Interviewer: The target is a GYD domain-containing protein from a Rhodospirillaceae bacterium, with this sequence: MPLFMTEAKFTEETLGLMTTRPSDRPDAVAKVIEAHGGKLQNFYWVFGDTDVVFTYEARNNETALAILMALSNGDAVAFHKTRVLISNKEAMAAMRRAGRVKTGYTWPRREWEGWIDEGGEG

The starting binder is an antibody Fv: VH: QVQLVQSGAEVKKPGSSVKVSCKASGGSLYFHYVSWVRQAPGQGLEWMGGIFAFLGADNYAQKFQGRVTITADESTSTAYMELSSLRSEDTAVYYCARTSSSVGGFMPIWGQGTMVTVSS VL: DIQMTQSPSTLSASVGDRVTITCRASRDISDKLAWYQQKPGKAPKLLIYLASNLHSGVPSRFSGSGSGTEFTLTISSLQPDDFATYYCQQKSPGFIFTFGGGTKVEIK

The predicted pose of the binder on its target:
Amino acid sequence: MPLFMTEAKFTEETLGLMTTRPSDRPDAVAKVIEAHGGKLQNFYWVFGDTDVVFTYEARNNETALAILMALSNGDAVAFHKTRVLISNKEAMAAMRRAGRVKTGYTWPRREWEGWIDEGGEG
Amino acid sequence: QVQLVQSGAEVKKPGSSVKVSCKASGGSLYFHYVSWVRQAPGQGLEWMGGIFAFLGADNYAQKFQGRVTITADESTSTAYMELSSLRSEDTAVYYCARTSSSVGGFMPIWGQGTMVTVSS
Amino acid sequence: DIQMTQSPSTLSASVGDRVTITCRASRDISDKLAWYQQKPGKAPKLLIYLASNLHSGVPSRFSGSGSGTEFTLTISSLQPDDFATYYCQQKSPGFIFTFGGGTKVEIK
Repeated sequence: MPLFMTEAKFTEETLGLMTTRPSDRPDAVAKVIEAHGGKLQNFYWVFGDTDVVFTYEARNNETALAILMALSNGDAVAFHKTRVLISNKEAMAAMRRAGRVKTGYTWPRREWEGWIDEGGEG
Repeated sequence: QVQLVQSGAEVKKPGSSVKVSCKASGGSLYFHYVSWVRQAPGQGLEWMGGIFAFLGADNYAQKFQGRVTITADESTSTAYMELSSLRSEDTAVYYCARTSSSVGGFMPIWGQGTMVTVSS
Repeated sequence: DIQMTQSPSTLSASVGDRVTITCRASRDISDKLAWYQQKPGKAPKLLIYLASNLHSGVPSRFSGSGSGTEFTLTISSLQPDDFATYYCQQKSPGFIFTFGGGTKVEIK
């Protein structure tokens, strides 16, 4: 199942309200994700330009988008950004595929120039 | 589009309580702040408080602390405002309103209002 | 505890007049101000948000300006449909709101 990572910034109204009534954000976010057949994996508060980061599984891009629309279609979130996460195993499979496919592309270089002087194929 | 439909007019005696409902149709209230605003006859608008169910949080204007309880039922998309220890000066129209981040966190969507009359 | 002071409380005008309503905040609220129109027996209707942004479906004769502590609502050419009461509203972090006292715009 594809894995996604979302960072989100809460509105100042939302943060202000949370200081008077603390709330369990992982539980609330997990309920939304699970309603779409996904699964929350990790949730953290962060310093910086966003307030929280969380990772979750979703069946596909359409499901992940529906989750994000549900979470951002309200008053709590000022902005968010999302990445699809690619496992190292998946990345290695892609590397092997890229190595097998012949495209006809040839890196520009000088043939027979000093191997040491050029650093060659770097 | 989301519409807010409130419960009907009420006549109450001093010292009693009233509970006004606000039901959303065409959408959910869960991800939005729902505000309660009242207006006495011939007077201006007065914010009372509200609830944000996604945050599990309610808040109140200082004037109403201790007399107002605002709740929400996620399963029915309904918010409630209960005002206790009613007095004649609580005679007013009570509105619910939903905020929206698309208009800077202000109130684009209002219920039709509920008249509450407090008389002996 | 921000106070909002509207002026005037009542304004008499004719169709075609330029109307200006003022709202003052007791302290700096940046652009965190909205304007509402209310007709008798009806819920308020959002006109302007964040001081100057026209809400969808609101006629272009309405405009808002200001920041900090002083704000204005302007109707460039008053129409019969514009005779109503107008309220400003500030918002503060934590979903805290205050309305102004209102300005009733009446036919002259």

Where do they meet?

Designer: At a largely helical site spanning parts of target T11 to V32 and A70 to V77. Heavy-chain loops gather around target L17 and D75, while light-chain CDR-L3 meets target E13. Numbering runs sequentially along each chain. All structures and effects here come from computational prediction, not measurement.

Interviewer: What does light-chain G94S do?

Designer: This CDR-L3 glycine makes a backbone-to-backbone hydrogen bond with target E13. With serine, predicted affinity falls sharply. No reliable binding geometry emerges, so I can only infer that the loop needs glycine's flexibility or small size.

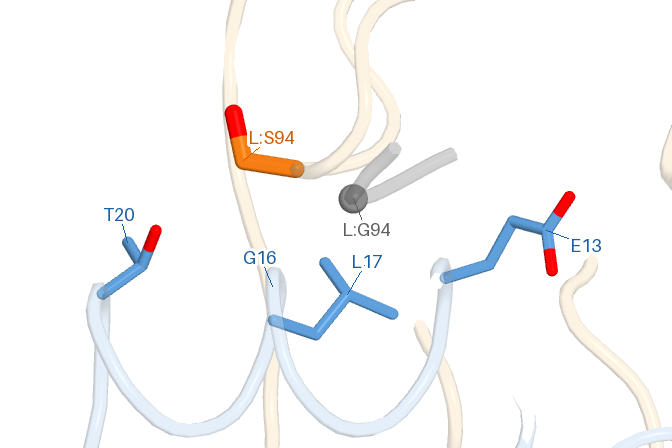
Light-chain G94S, with the old residue gray, the new side chain orange, and target E13, G16, L17 and T20 blue. Only one of the repeated predictions is pictured each time, with dashes for its possible hydrogen bonds; the discussion ignores those that don't recur across predictions.

Interviewer: And light-chain G94L?

Designer: Replacing the same glycine beside target E13 is predicted to destabilize the complex greatly. The binder's placement is again uncertain, which suggests that serine's polarity is not the whole problem.

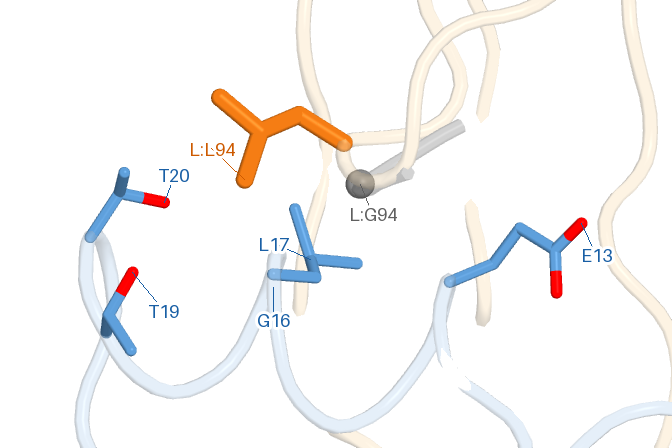
Light-chain G94L beside target E13, G16 and L17.

Interviewer: What about light-chain G94M?

Designer: That puts a flexible side chain at the target E13 contact. Predicted affinity falls, though less steeply. There is no dependable structure to explain the difference, and the parent sequence keeps glycine.

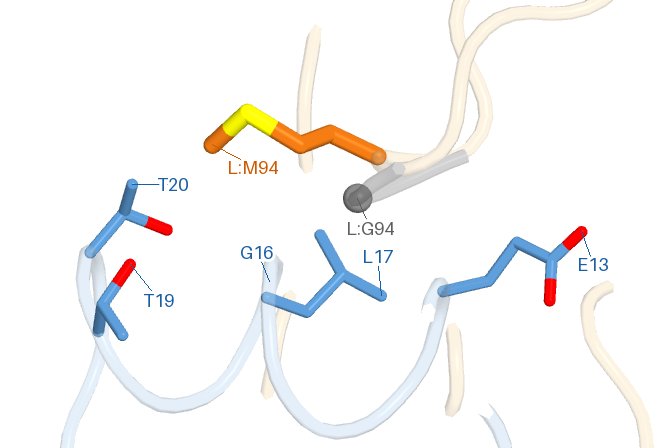
Light-chain G94M near target E13, L17 and T20.

Interviewer: How does heavy-chain G105L fare?

Designer: This CDR-H3 glycine has no consistent contact with the target. Leucine is predicted to stabilize the complex greatly, and this design becomes the parent sequence. The new side chain rests against target T11, E13 and D75, probably filling vacant space between the two stretches of the site. That apparently outweighs lost contacts with target A70 and L71.

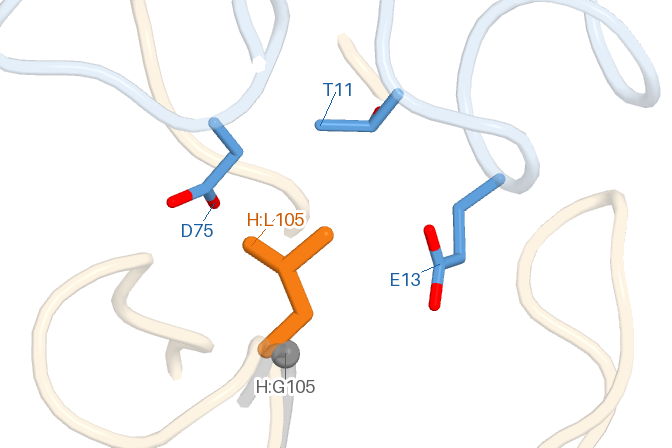
Heavy-chain G105L with target T11, E13 and D75.

Interviewer: What happens with heavy-chain F52N and A57V together?

Designer: In CDR-H2, the phenylalanine lies against target L17, D75 and A76, and the alanine touches L17. Predicted affinity drops steeply. Valine still meets target L17, but asparagine only grazes L17 and D75. Losing the ring's nonpolar surface is a likely cause, though the edits are not separated.

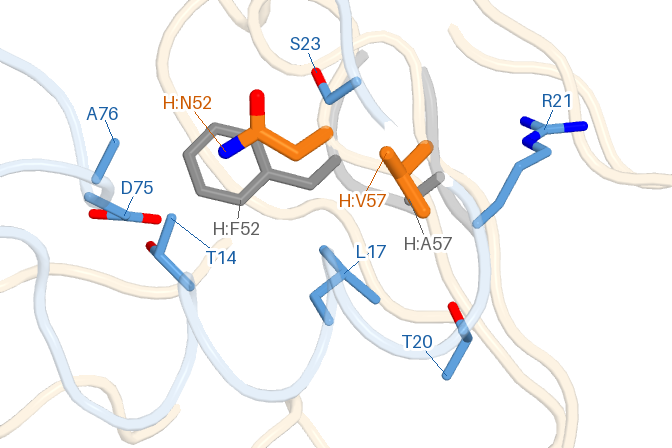
Heavy-chain F52N and A57V with target L17, D75 and A76.

Interviewer: And heavy-chain S101D with light-chain P93G?

Designer: The serine hydrogen-bonds to the target G74 backbone and, through its own backbone, to D75. The proline touches target E12. The pair is predicted to destabilize the complex severely. Aspartate keeps only the bond to target D75, and glycine loses E12. Repulsion between the aspartates, a looser light-chain loop, or both could be responsible.

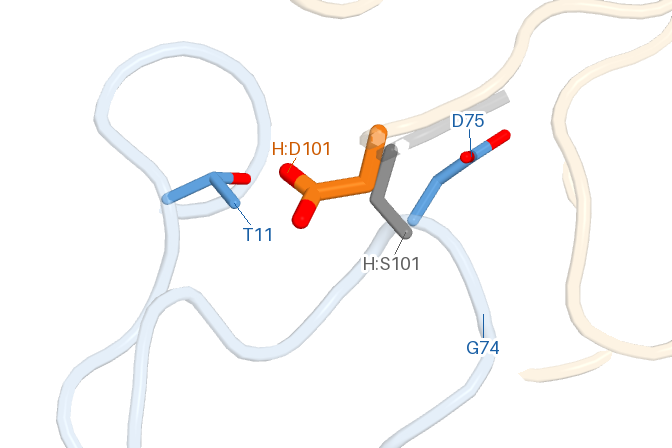
Heavy-chain S101D near target T11, G74 and D75.

Interviewer: What about heavy-chain S101R with light-chain G94A and F95I?

Designer: The serine bonds to target G74 and D75, the glycine bonds to E13, and the phenylalanine covers E13 and L17. Predicted affinity falls a long way. Arginine touches target T11 and bonds to the backbones of S72, G74 and V77, while isoleucine keeps the ring's partners. Alanine meets target G16 but loses the E13 bond. Given the earlier glycine edits, I suspect the light-chain changes, but this design cannot assign blame.

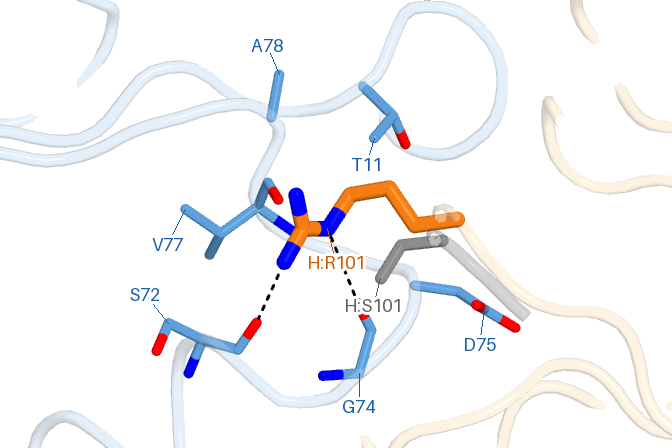
Heavy-chain S101R with target T11, S72, G74 and V77.

Interviewer: What does heavy-chain L55R do?

Designer: In the parent sequence, this CDR-H2 leucine sits against target T14 and L17. Arginine is predicted to destabilize the complex greatly. Its contacts cannot be placed reliably, but a positive charge may be unwelcome on a partly nonpolar patch near target R25.

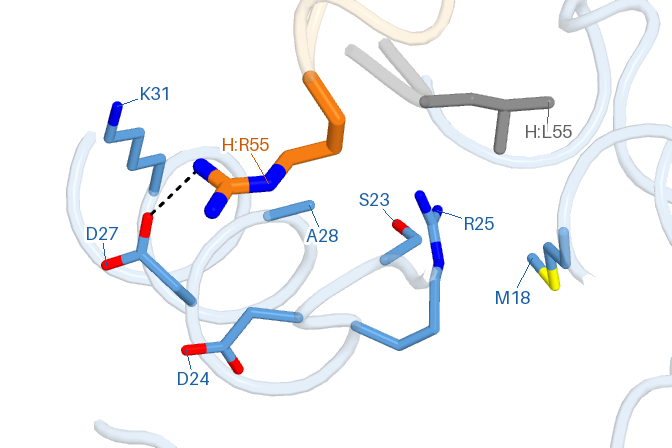
Heavy-chain L55R near target M18, R25 and D27.

Interviewer: And heavy-chain F52R and F54W with light-chain G94W?

Designer: Heavy-chain F52 covers target L17, D75 and A76, heavy-chain F54 meets target R25, A28 and A76, and the glycine bonds to target E13. Predicted affinity plunges. No trustworthy arrangement emerges, so crowding and buried charge are only possible explanations.

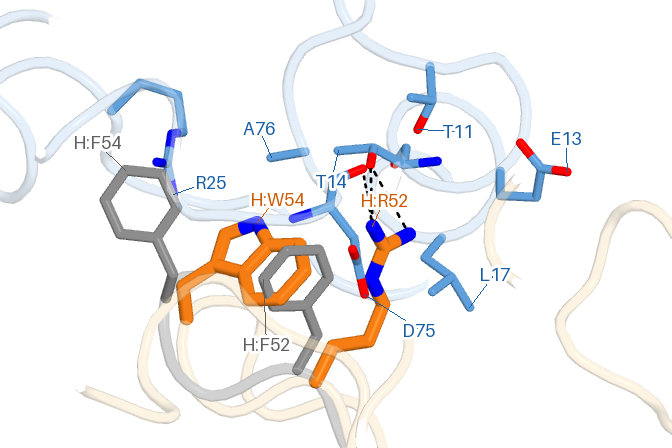
Heavy-chain F52R and F54W with target L17, R25, D75 and A76.

Interviewer: How about heavy-chain F54V with light-chain P93Y?

Designer: The phenylalanine leans on target R25, A28 and A76, and the proline on E12. This design is predicted to destabilize the complex strongly. Valine keeps a backbone bond to target R25 but loses the packing. Tyrosine touches target E12 and G16, while light-chain G94 loses its bond to target E13. Either loss could matter.

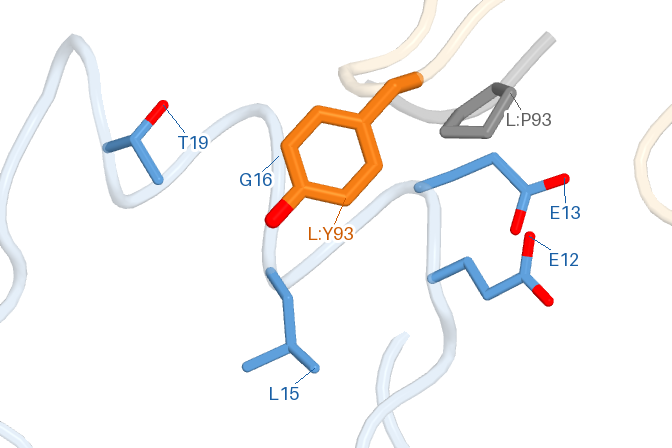
Light-chain P93Y beside target E12, E13 and G16.

Interviewer: What comes of heavy-chain F52L and S101K?

Designer: The ring contacts target L17, D75 and A76, and the serine bonds to G74 and D75. Predicted affinity rises, and both edits enter the parent sequence. Leucine retains target L17 and A76. Lysine keeps the target D75 bond and reaches the backbones of S72, G74 and V77, whose carbonyl oxygens plausibly suit its positive tip. Neither edit is tested alone.

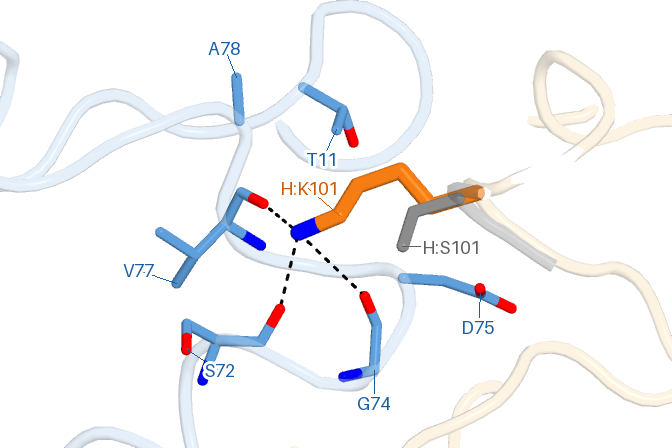
Heavy-chain S101K with target S72, G74, D75 and V77.

Interviewer: And heavy-chain A57I?

Designer: The alanine touches target L17. Predicted affinity is essentially unchanged, so alanine stays. Isoleucine adds target M18, but heavy-chain Y33 loses target L17, and the two changes may cancel.

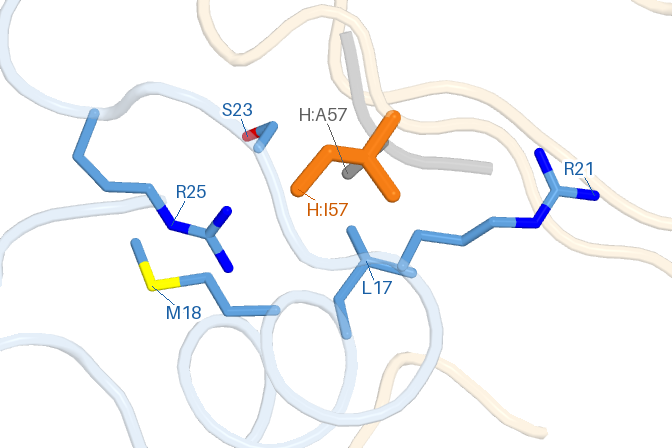
Heavy-chain A57I beside target L17 and M18.

Interviewer: What about heavy-chain T99K?

Designer: This CDR-H3 threonine hydrogen-bonds to target D75. Lysine is predicted to destabilize the complex greatly. Despite its opposite charge, it hardly contacts that aspartate, and heavy-chain Y33 and L52 lose target L17. The position probably suits a short hydrogen-bond donor.

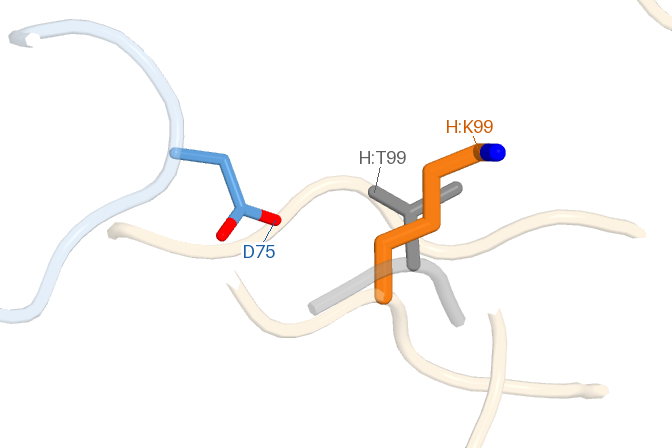
Heavy-chain T99K with target D75.

Interviewer: How do heavy-chain L52F, L55I and G56R fare together?

Designer: Heavy-chain L52 touches target L17 and A76, heavy-chain L55 touches target M18 and bonds to S23, and the glycine has no lasting partner. The combination is predicted to stabilize the complex and becomes the parent sequence. Phenylalanine regains target D75. Isoleucine contacts target T14 and M18, with backbone bonds to S23 and R25. Arginine lies against target A28 and forms a salt bridge with D27, although the positive K31 is close. Packing and charge pairing may both contribute.

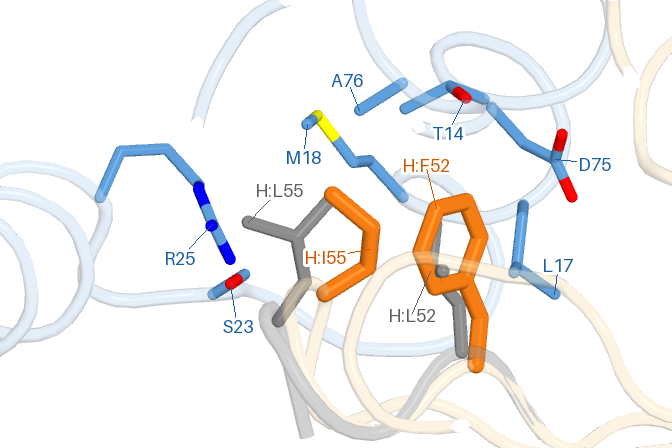
Heavy-chain L55I and L52F with target T14, L17, M18, R25 and D75.

Interviewer: And heavy-chain I55T?

Designer: The isoleucine engages target T14, M18, S23 and R25. Predicted affinity falls sharply. Threonine touches only target S23, and neighboring heavy-chain F54 loses its target R25 bond and A76 contact. Both side chains branch near the backbone, so nonpolar bulk seems to be what matters.

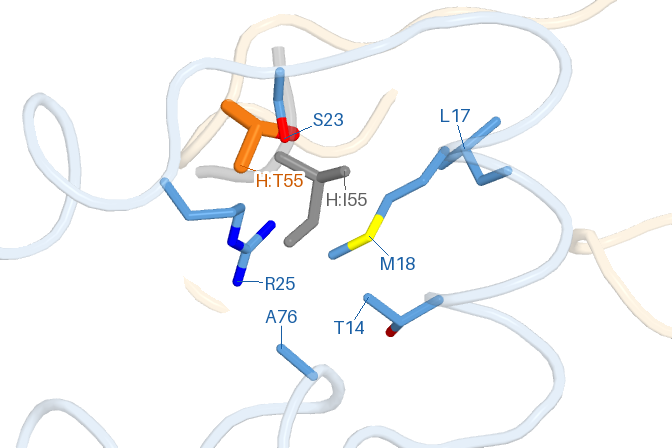
Heavy-chain I55T near target T14, M18, S23 and R25.

Interviewer: Which design is best overall?

Designer: The one carrying heavy-chain L55I, G56R, S101K and G105L, with predicted affinity far above the start: VH: QVQLVQSGAEVKKPGSSVKVSCKASGGSLYFHYVSWVRQAPGQGLEWMGGIFAFIRADNYAQKFQGRVTITADESTSTAYMELSSLRSEDTAVYYCARTSKSVGLFMPIWGQGTMVTVSS VL: DIQMTQSPSTLSASVGDRVTITCRASRDISDKLAWYQQKPGKAPKLLIYLASNLHSGVPSRFSGSGSGTEFTLTISSLQPDDFATYYCQQKSPGFIFTFGGGTKVEIK

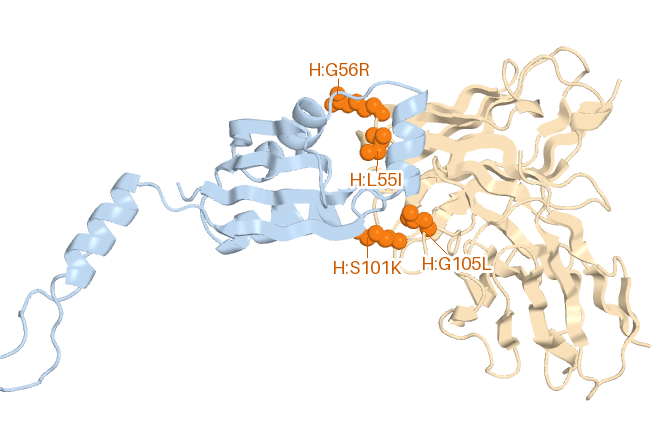
The whole final complex, with the target pale blue, the binder pale orange, and side chains that differ from the start as orange spheres.

Interviewer: What does this target want from a binder?

Designer: The predictions favor nonpolar packing from heavy-chain F52, F54, I55 and L105, with L105 the only gain traced to a single edit. Around target D75, they favor short, polar heavy-chain T99 and, with less certain credit, heavy-chain K101 reaching the target backbone. Heavy-chain R56 opposite target D27 also belongs to a favored combination. Beside target E13, they favor keeping light-chain G94 and its backbone bond. They argue against side chains at that glycine, arginine or threonine at heavy-chain 55, and lysine at heavy-chain 99. From combined edits only, they also discourage polar residues at heavy-chain 52, valine at 54 and aspartate at 101.